# Side-chain requirements for a nanobody against a DUF1828 domain protein

The site considered here, on a DUF1828 domain-containing protein from Lapidilactobacillus dextrinicus, poses a mixed chemical problem. A helix presents leucines among charged lysines, while a neighbouring strand exposes backbone groups and polar side chains. A binder must cover the hydrocarbon while compensating the polar groups for the water it displaces.

Target sequence: MQTITKQTTIRWVKQRLKHGNFKQITLLTFKKDRQIIINDDDGLFSLDEQGYQQVSYTDLDQQAVIKLLKKLLVVEFPRSHTIYVQVIEK

Starting nanobody sequence: QVQLQESGGGLVQAGGSLRLSCAASGSSLSDKGRTWYRQAPGKQREWVATMWYDTTVVYASSVEGRFTLSRDNAKNTVYLQMNSLKPEDTAVYYCNLNRRKRIYWGQGTQVTVSS

All structures and outcomes here are computed predictions, not measurements. Numbering is sequential along each chain and follows no antibody scheme.

Initially, binder Trp47 and Trp52 cover the target's leucines, binder Tyr37 and Asn98 hydrogen-bond to its backbone, and binder Glu64 forms a salt bridge with target Lys67. Every mutation is made in the binder, and each candidate derives from the best design so far.

(1) The first candidate changes Asp54 to Asn and Asn98 to Asp. Asp54, in CDR2, grazes target Lys71; Asn98, in CDR3, lies against target Val55 and Ser56 and hydrogen-bonds to the latter's backbone. The mutant is expected to bind far less avidly than the starting design. No reliable pose emerges. Aspartate's side chain cannot donate a hydrogen bond at 98, which may matter, but the two effects are inseparable.

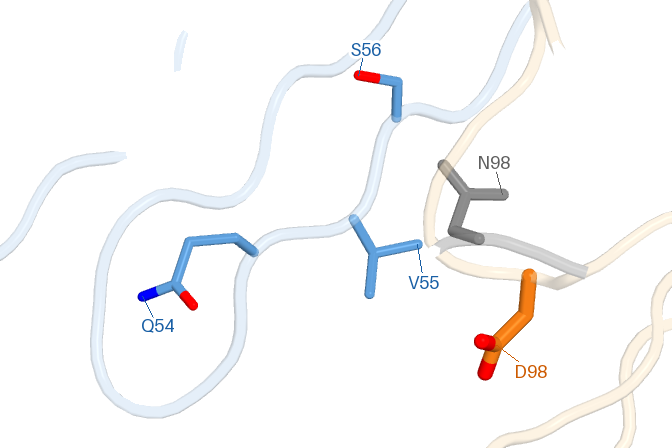
Asn98 to Asp overlaid on the earlier pose, with the old side chain gray, the new orange, and target Gln54, Val55 and Ser56 blue. Only one of the repeated predictions is pictured each time, with dashes for its possible hydrogen bonds; the text goes by what most predictions agree on, which may be fewer bonds.

(2) Asn98 to Arg alone replaces the same partner of target Ser56. This variant is predicted to bind worse. Its placement is uncertain, but a long, charged side chain plausibly fits the strand less well than a compact amide.

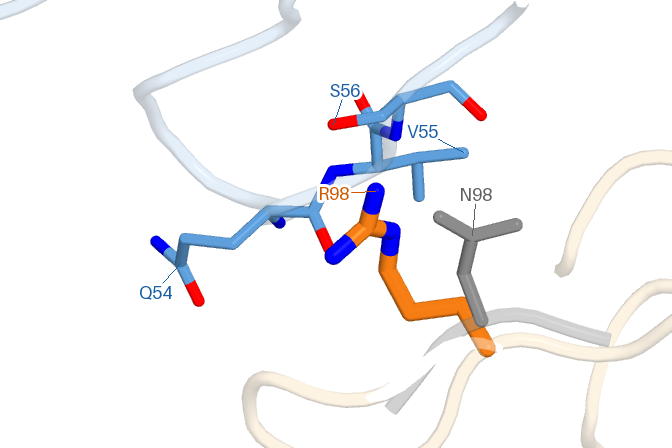
Asn98 to Arg overlaid on the earlier pose, beside target Val55 and Ser56.

(3) Trp52 to Gly removes a CDR2 ring that contacts target Gln53, Leu68, Lys71 and Leu72. Against the starting design, computed binding is weaker. No dependable geometry results; glycine presumably leaves the hydrophobic patch uncovered.

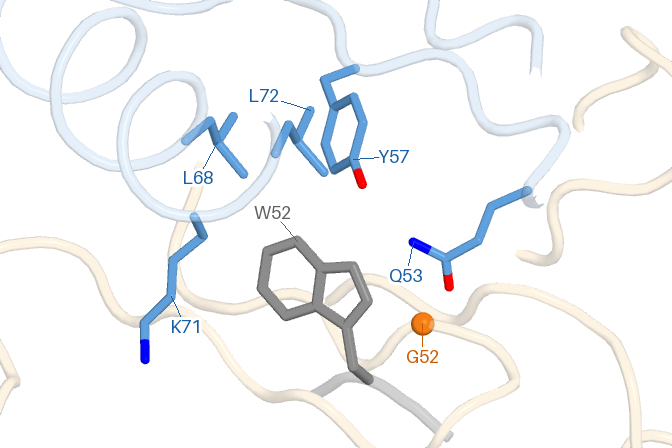
Trp52 to Gly beside target Leu68, Lys71 and Leu72.

(4) Asp54 to Trp accompanies Tyr59 to Trp in CDR2. Asp54 only brushes target Lys71, and the backbone of Tyr59 hydrogen-bonds to target Lys67. Predicted affinity shows a steep decline. Either bulky indole might crowd the loop, although the complex is too uncertain to say.

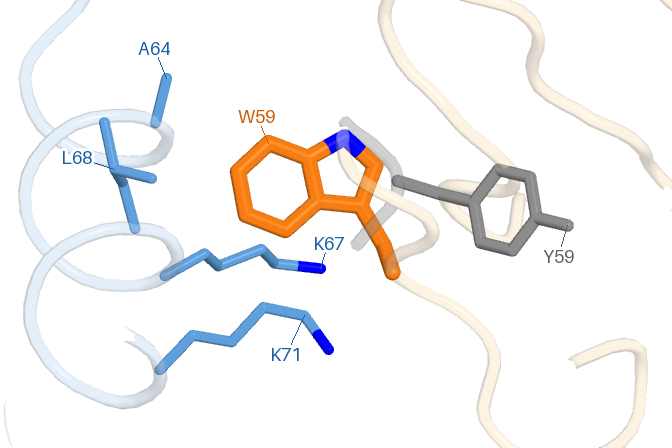
Tyr59 to Trp near target Ala64 and Lys67.

(5) Trp52 to Asp and Val58 to Glu alter two CDR2 residues resting on the target helix, the valine against its Lys67. Introducing both greatly lowers predicted affinity. The contacts are unresolved, but the cost of burying carboxylates near leucines may outweigh any attraction to the lysines.

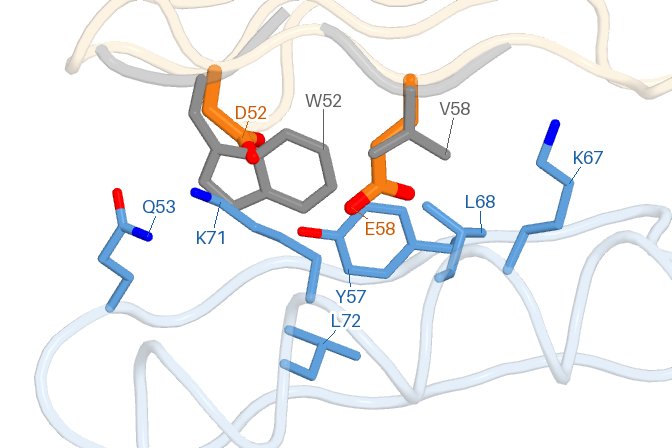
Trp52 to Asp and Val58 to Glu overlaid on the earlier pose, beside target Lys67, Leu68 and Lys71.

(6) Thr50 to Leu changes the CDR2 residue touching target Tyr57, while Trp52 to Gln replaces the ring over the helix. The model expects this mutant to bind much less avidly and cannot place it securely. Crowding at 50 and lost hydrophobic surface at 52 are both possible causes.

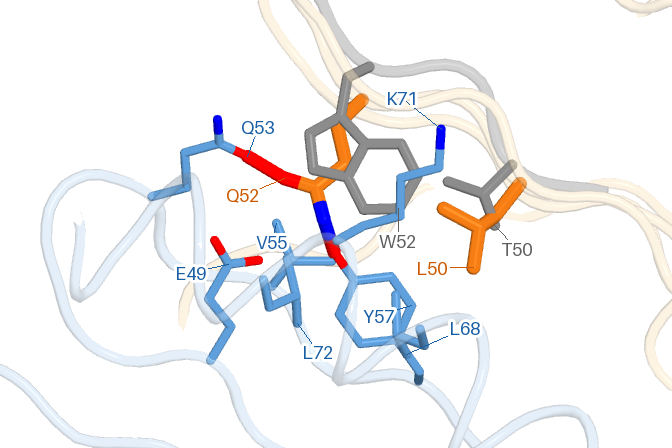
Thr50 to Leu and Trp52 to Gln near target Tyr57, Leu68 and Leu72.

(7) Val58 to Asp alone replaces the hydrocarbon against target Lys67. Here the prediction is much poorer binding. No clear pose is available, but the result suggests that this position serves the lysine's aliphatic stem more than its charge.

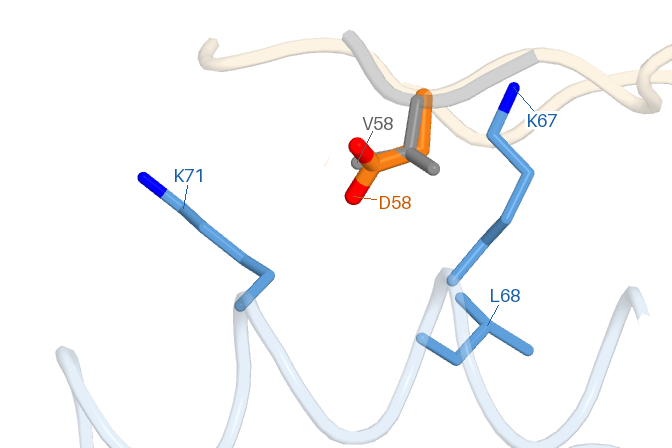
Val58 to Asp overlaid on the earlier pose, beside target Lys67, Leu68 and Lys71.

(8) Thr50 to Met and Asn98 to Ile alter the contacts with target Tyr57 and with target Val55 and Ser56, respectively. Relative to the starting design, modelled binding is far weaker, with no settled arrangement. Isoleucine cannot reproduce the amide's hydrogen bond, though methionine may also contribute.

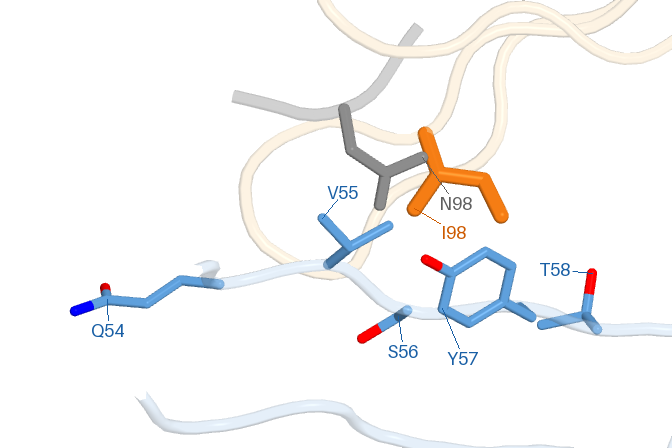
Asn98 to Ile beside target Val55, Ser56 and Tyr57.

(9) Tyr59 to Trp joins Asn98 to Arg, changing the hydrogen-bond partners of target Lys67 and Ser56. Computed affinity registers a large fall, and the pose is indeterminate. Since Arg98 alone costs less, Trp59 probably adds a penalty.

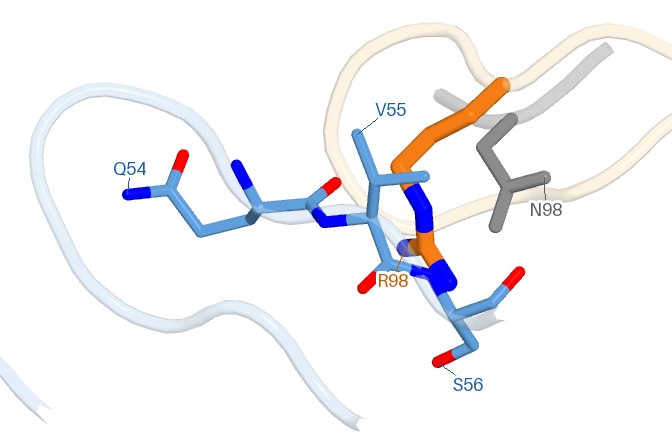
Asn98 to Arg overlaid on the earlier pose, near target Gln54, Val55 and Ser56.

(10) Tyr53 to Ile replaces a CDR2 ring lying against target Gln53. This substitution sharply reduces predicted affinity. The model offers no trustworthy contacts; a branched, wholly nonpolar side chain may suit neither the loop nor its polar neighbour.

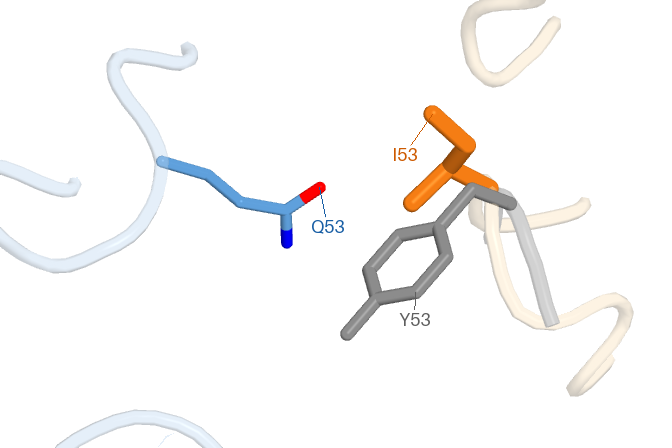
Tyr53 to Ile overlaid on the earlier pose, beside target Gln53.

(11) Thr50 to Ile exchanges a hydroxyl for an ethyl group beside target Tyr57. The mutant is expected to bind far less tightly. Without a reliable pose, added bulk and lost polarity remain equally plausible explanations.

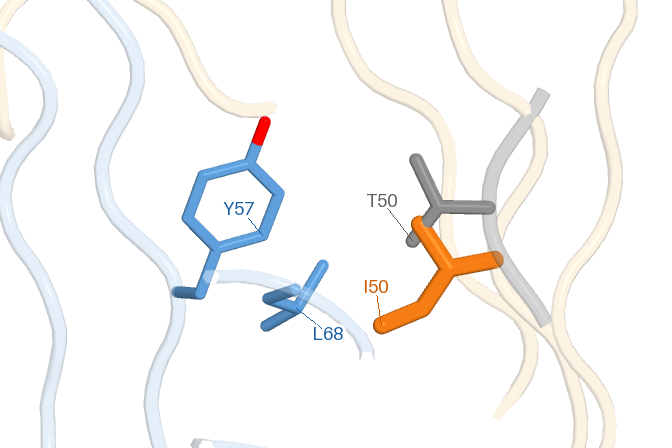
Thr50 to Ile beside target Tyr57 and Leu68.

(12) Arg100 to Gln neutralizes a CDR3 residue with no persistent target contact. This variant is predicted to bind better and becomes the best design so far. Gln100 also lacks a stable contact, but binder Gln44 now meets target Leu44 and hydrogen-bonds to target Asp59, while binder Trp52 hydrogen-bonds to target Tyr57. Local contacts do not explain the gain, which may be indirect.

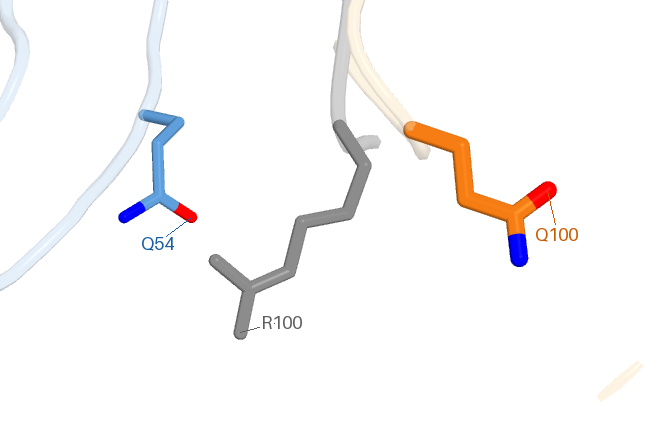
Arg100 to Gln near target Gln54.

(13) With Gln100 retained, Tyr53 to Ser removes the ring against target Gln53. Compared with the best design so far, computed binding is about equal, and the mutation is not kept. Serine scarcely reaches that glutamine, suggesting that the ring is dispensable here.

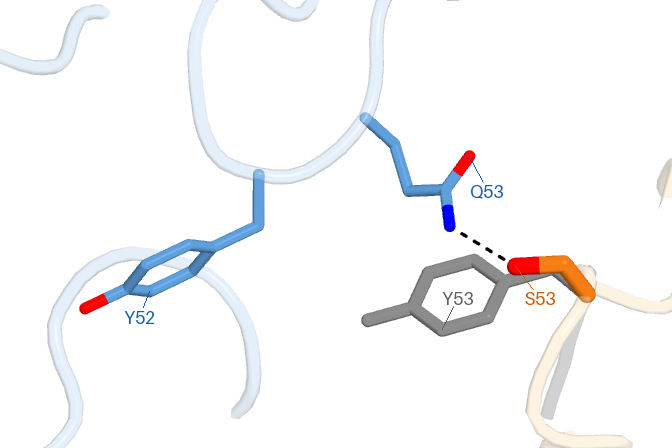
Tyr53 to Ser near target Tyr52 and Gln53.

(14) Trp52 to Met replaces an indole that now contacts target Gln53, Lys71 and Leu72 and hydrogen-bonds to target Tyr57. Predicted affinity shows a large improvement, and Met52 is carried forward. Methionine keeps only the Lys71 and Leu72 contacts. However, target Lys71 gains a salt bridge with binder Asp54 and a hydrogen bond with binder Thr56, and binder Tyr37 gains a hydrogen bond to target Thr58. A slimmer, flexible hydrophobe may cover the patch while letting its neighbours settle.

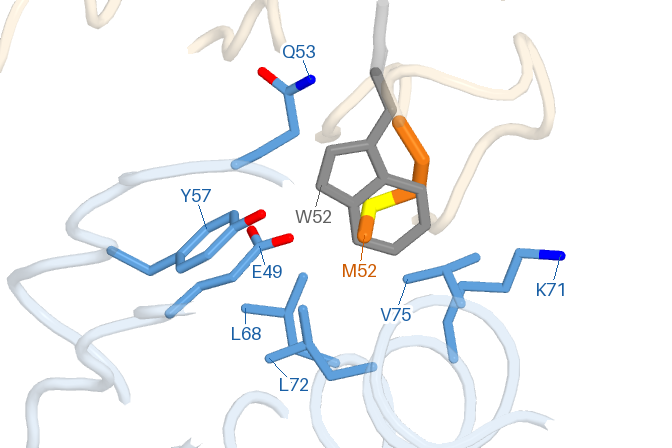
Trp52 to Met beside target Tyr57, Lys71 and Leu72.

(15) Lys32 to Asn, in CDR1, accompanies Asn98 to Gln. Lys32 grazes target Gln53; Asn98 touches target Val55 and bonds to the backbone of target Ser56. Introducing the pair leaves predicted affinity essentially unchanged, and neither is retained. Asn32 makes no lasting contact, while Gln98 touches both strand residues and preserves the hydrogen bond, so the longer amide appears adequate.

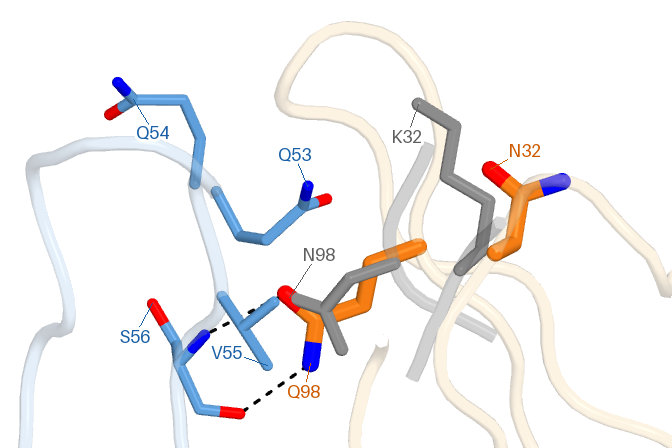
Lys32 to Asn and Asn98 to Gln near target Gln53, Val55 and Ser56.

(16) Tyr53 to Gln replaces a ring that now contacts target Gln53 and Val75 and hydrogen-bonds to the valine's backbone. The mutant is expected to bind about as avidly as the best design so far, which stands. The new glutamine touches and hydrogen-bonds to target Gln53, perhaps offsetting the lost valine contacts.

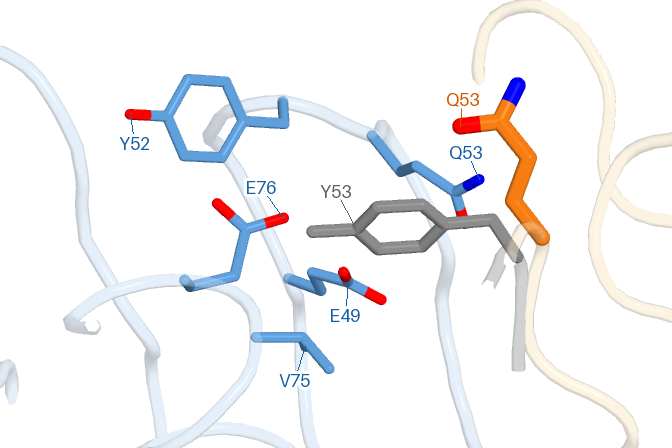
Tyr53 to Gln near target Gln53 and Val75.

(17) Tyr53 to Asn and Asp54 to Gly replace that same ring and the salt-bridge partner of target Lys71. The prediction is stronger binding, and both mutations are kept. Asn53 rests against target Gln53, while Gly54 has no consistent contact. Binder Trp47 and Asn98 gain backbone-to-backbone hydrogen bonds with target Asp59 and Ser56, respectively, and binder Tyr37 reaches target Asp59. In exchange, Asn98 loses its earlier hydrogen bond and its contact with target Val55, and binder Thr56 loses its bond to target Lys71. A more pliable loop may permit closer backbone pairing, but neither mutation can be credited alone.

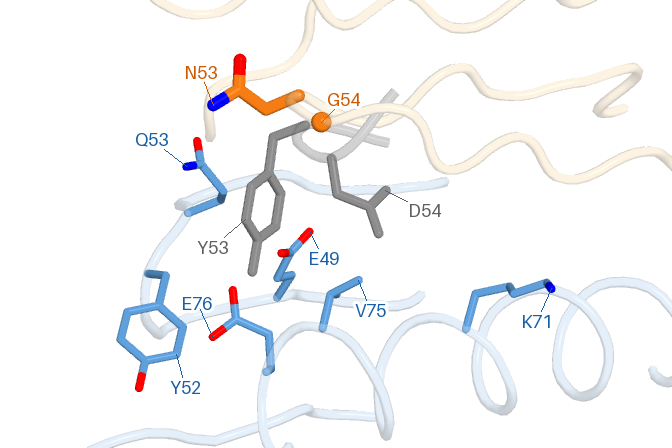
Tyr53 to Asn and Asp54 to Gly near target Gln53, Lys71 and Val75.

The best design overall combines Trp52 to Met, Tyr53 to Asn, Asp54 to Gly and Arg100 to Gln. It is predicted to bind far better than the starting design, through a confidently modelled interface.

Final sequence: QVQLQESGGGLVQAGGSLRLSCAASGSSLSDKGRTWYRQAPGKQREWVATMMNGTTVVYASSVEGRFTLSRDNAKNTVYLQMNSLKPEDTAVYYCNLNRQKRIYWGQGTQVTVSS

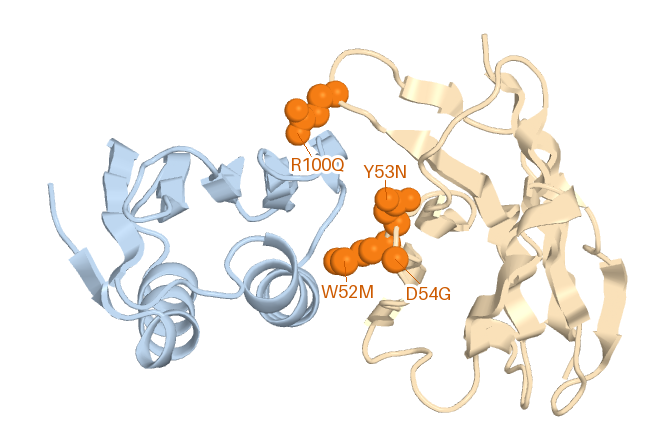
The final complex, with the target pale blue, the binder pale orange and the mutated side chains as orange spheres.

The predictions favor a binder that combines hydrophobic cover of the helix with hydrogen bonds along the strand and adjoining loop. Binder Trp47, Met52 and Val58 together cover target Leu60, Leu68, Leu72 and the helical lysines. Binder Tyr37, Gln44 and Arg45 engage target Thr58 and Asp59, and binder Glu64 pairs with target Lys67, although no candidate tests these framework positions. In CDR3, neutral amides are favored at 98 and 100. In the final model, binder Gln100 hydrogen-bonds to target Ser56 and to the backbone of target Glu49 and Val55.

In CDR2, the predictions favor threonine at 50, a flexible hydrophobe at 52, valine at 58, and a residue with a polar group at 53, best as asparagine paired with glycine at 54. They argue against isoleucine at 50 or 53, glycine at 52, aspartate at 58, arginine at 98 and probably tryptophan at 59. The target's lysines are not in themselves a reason to put acids where the binder supplies hydrophobic contact.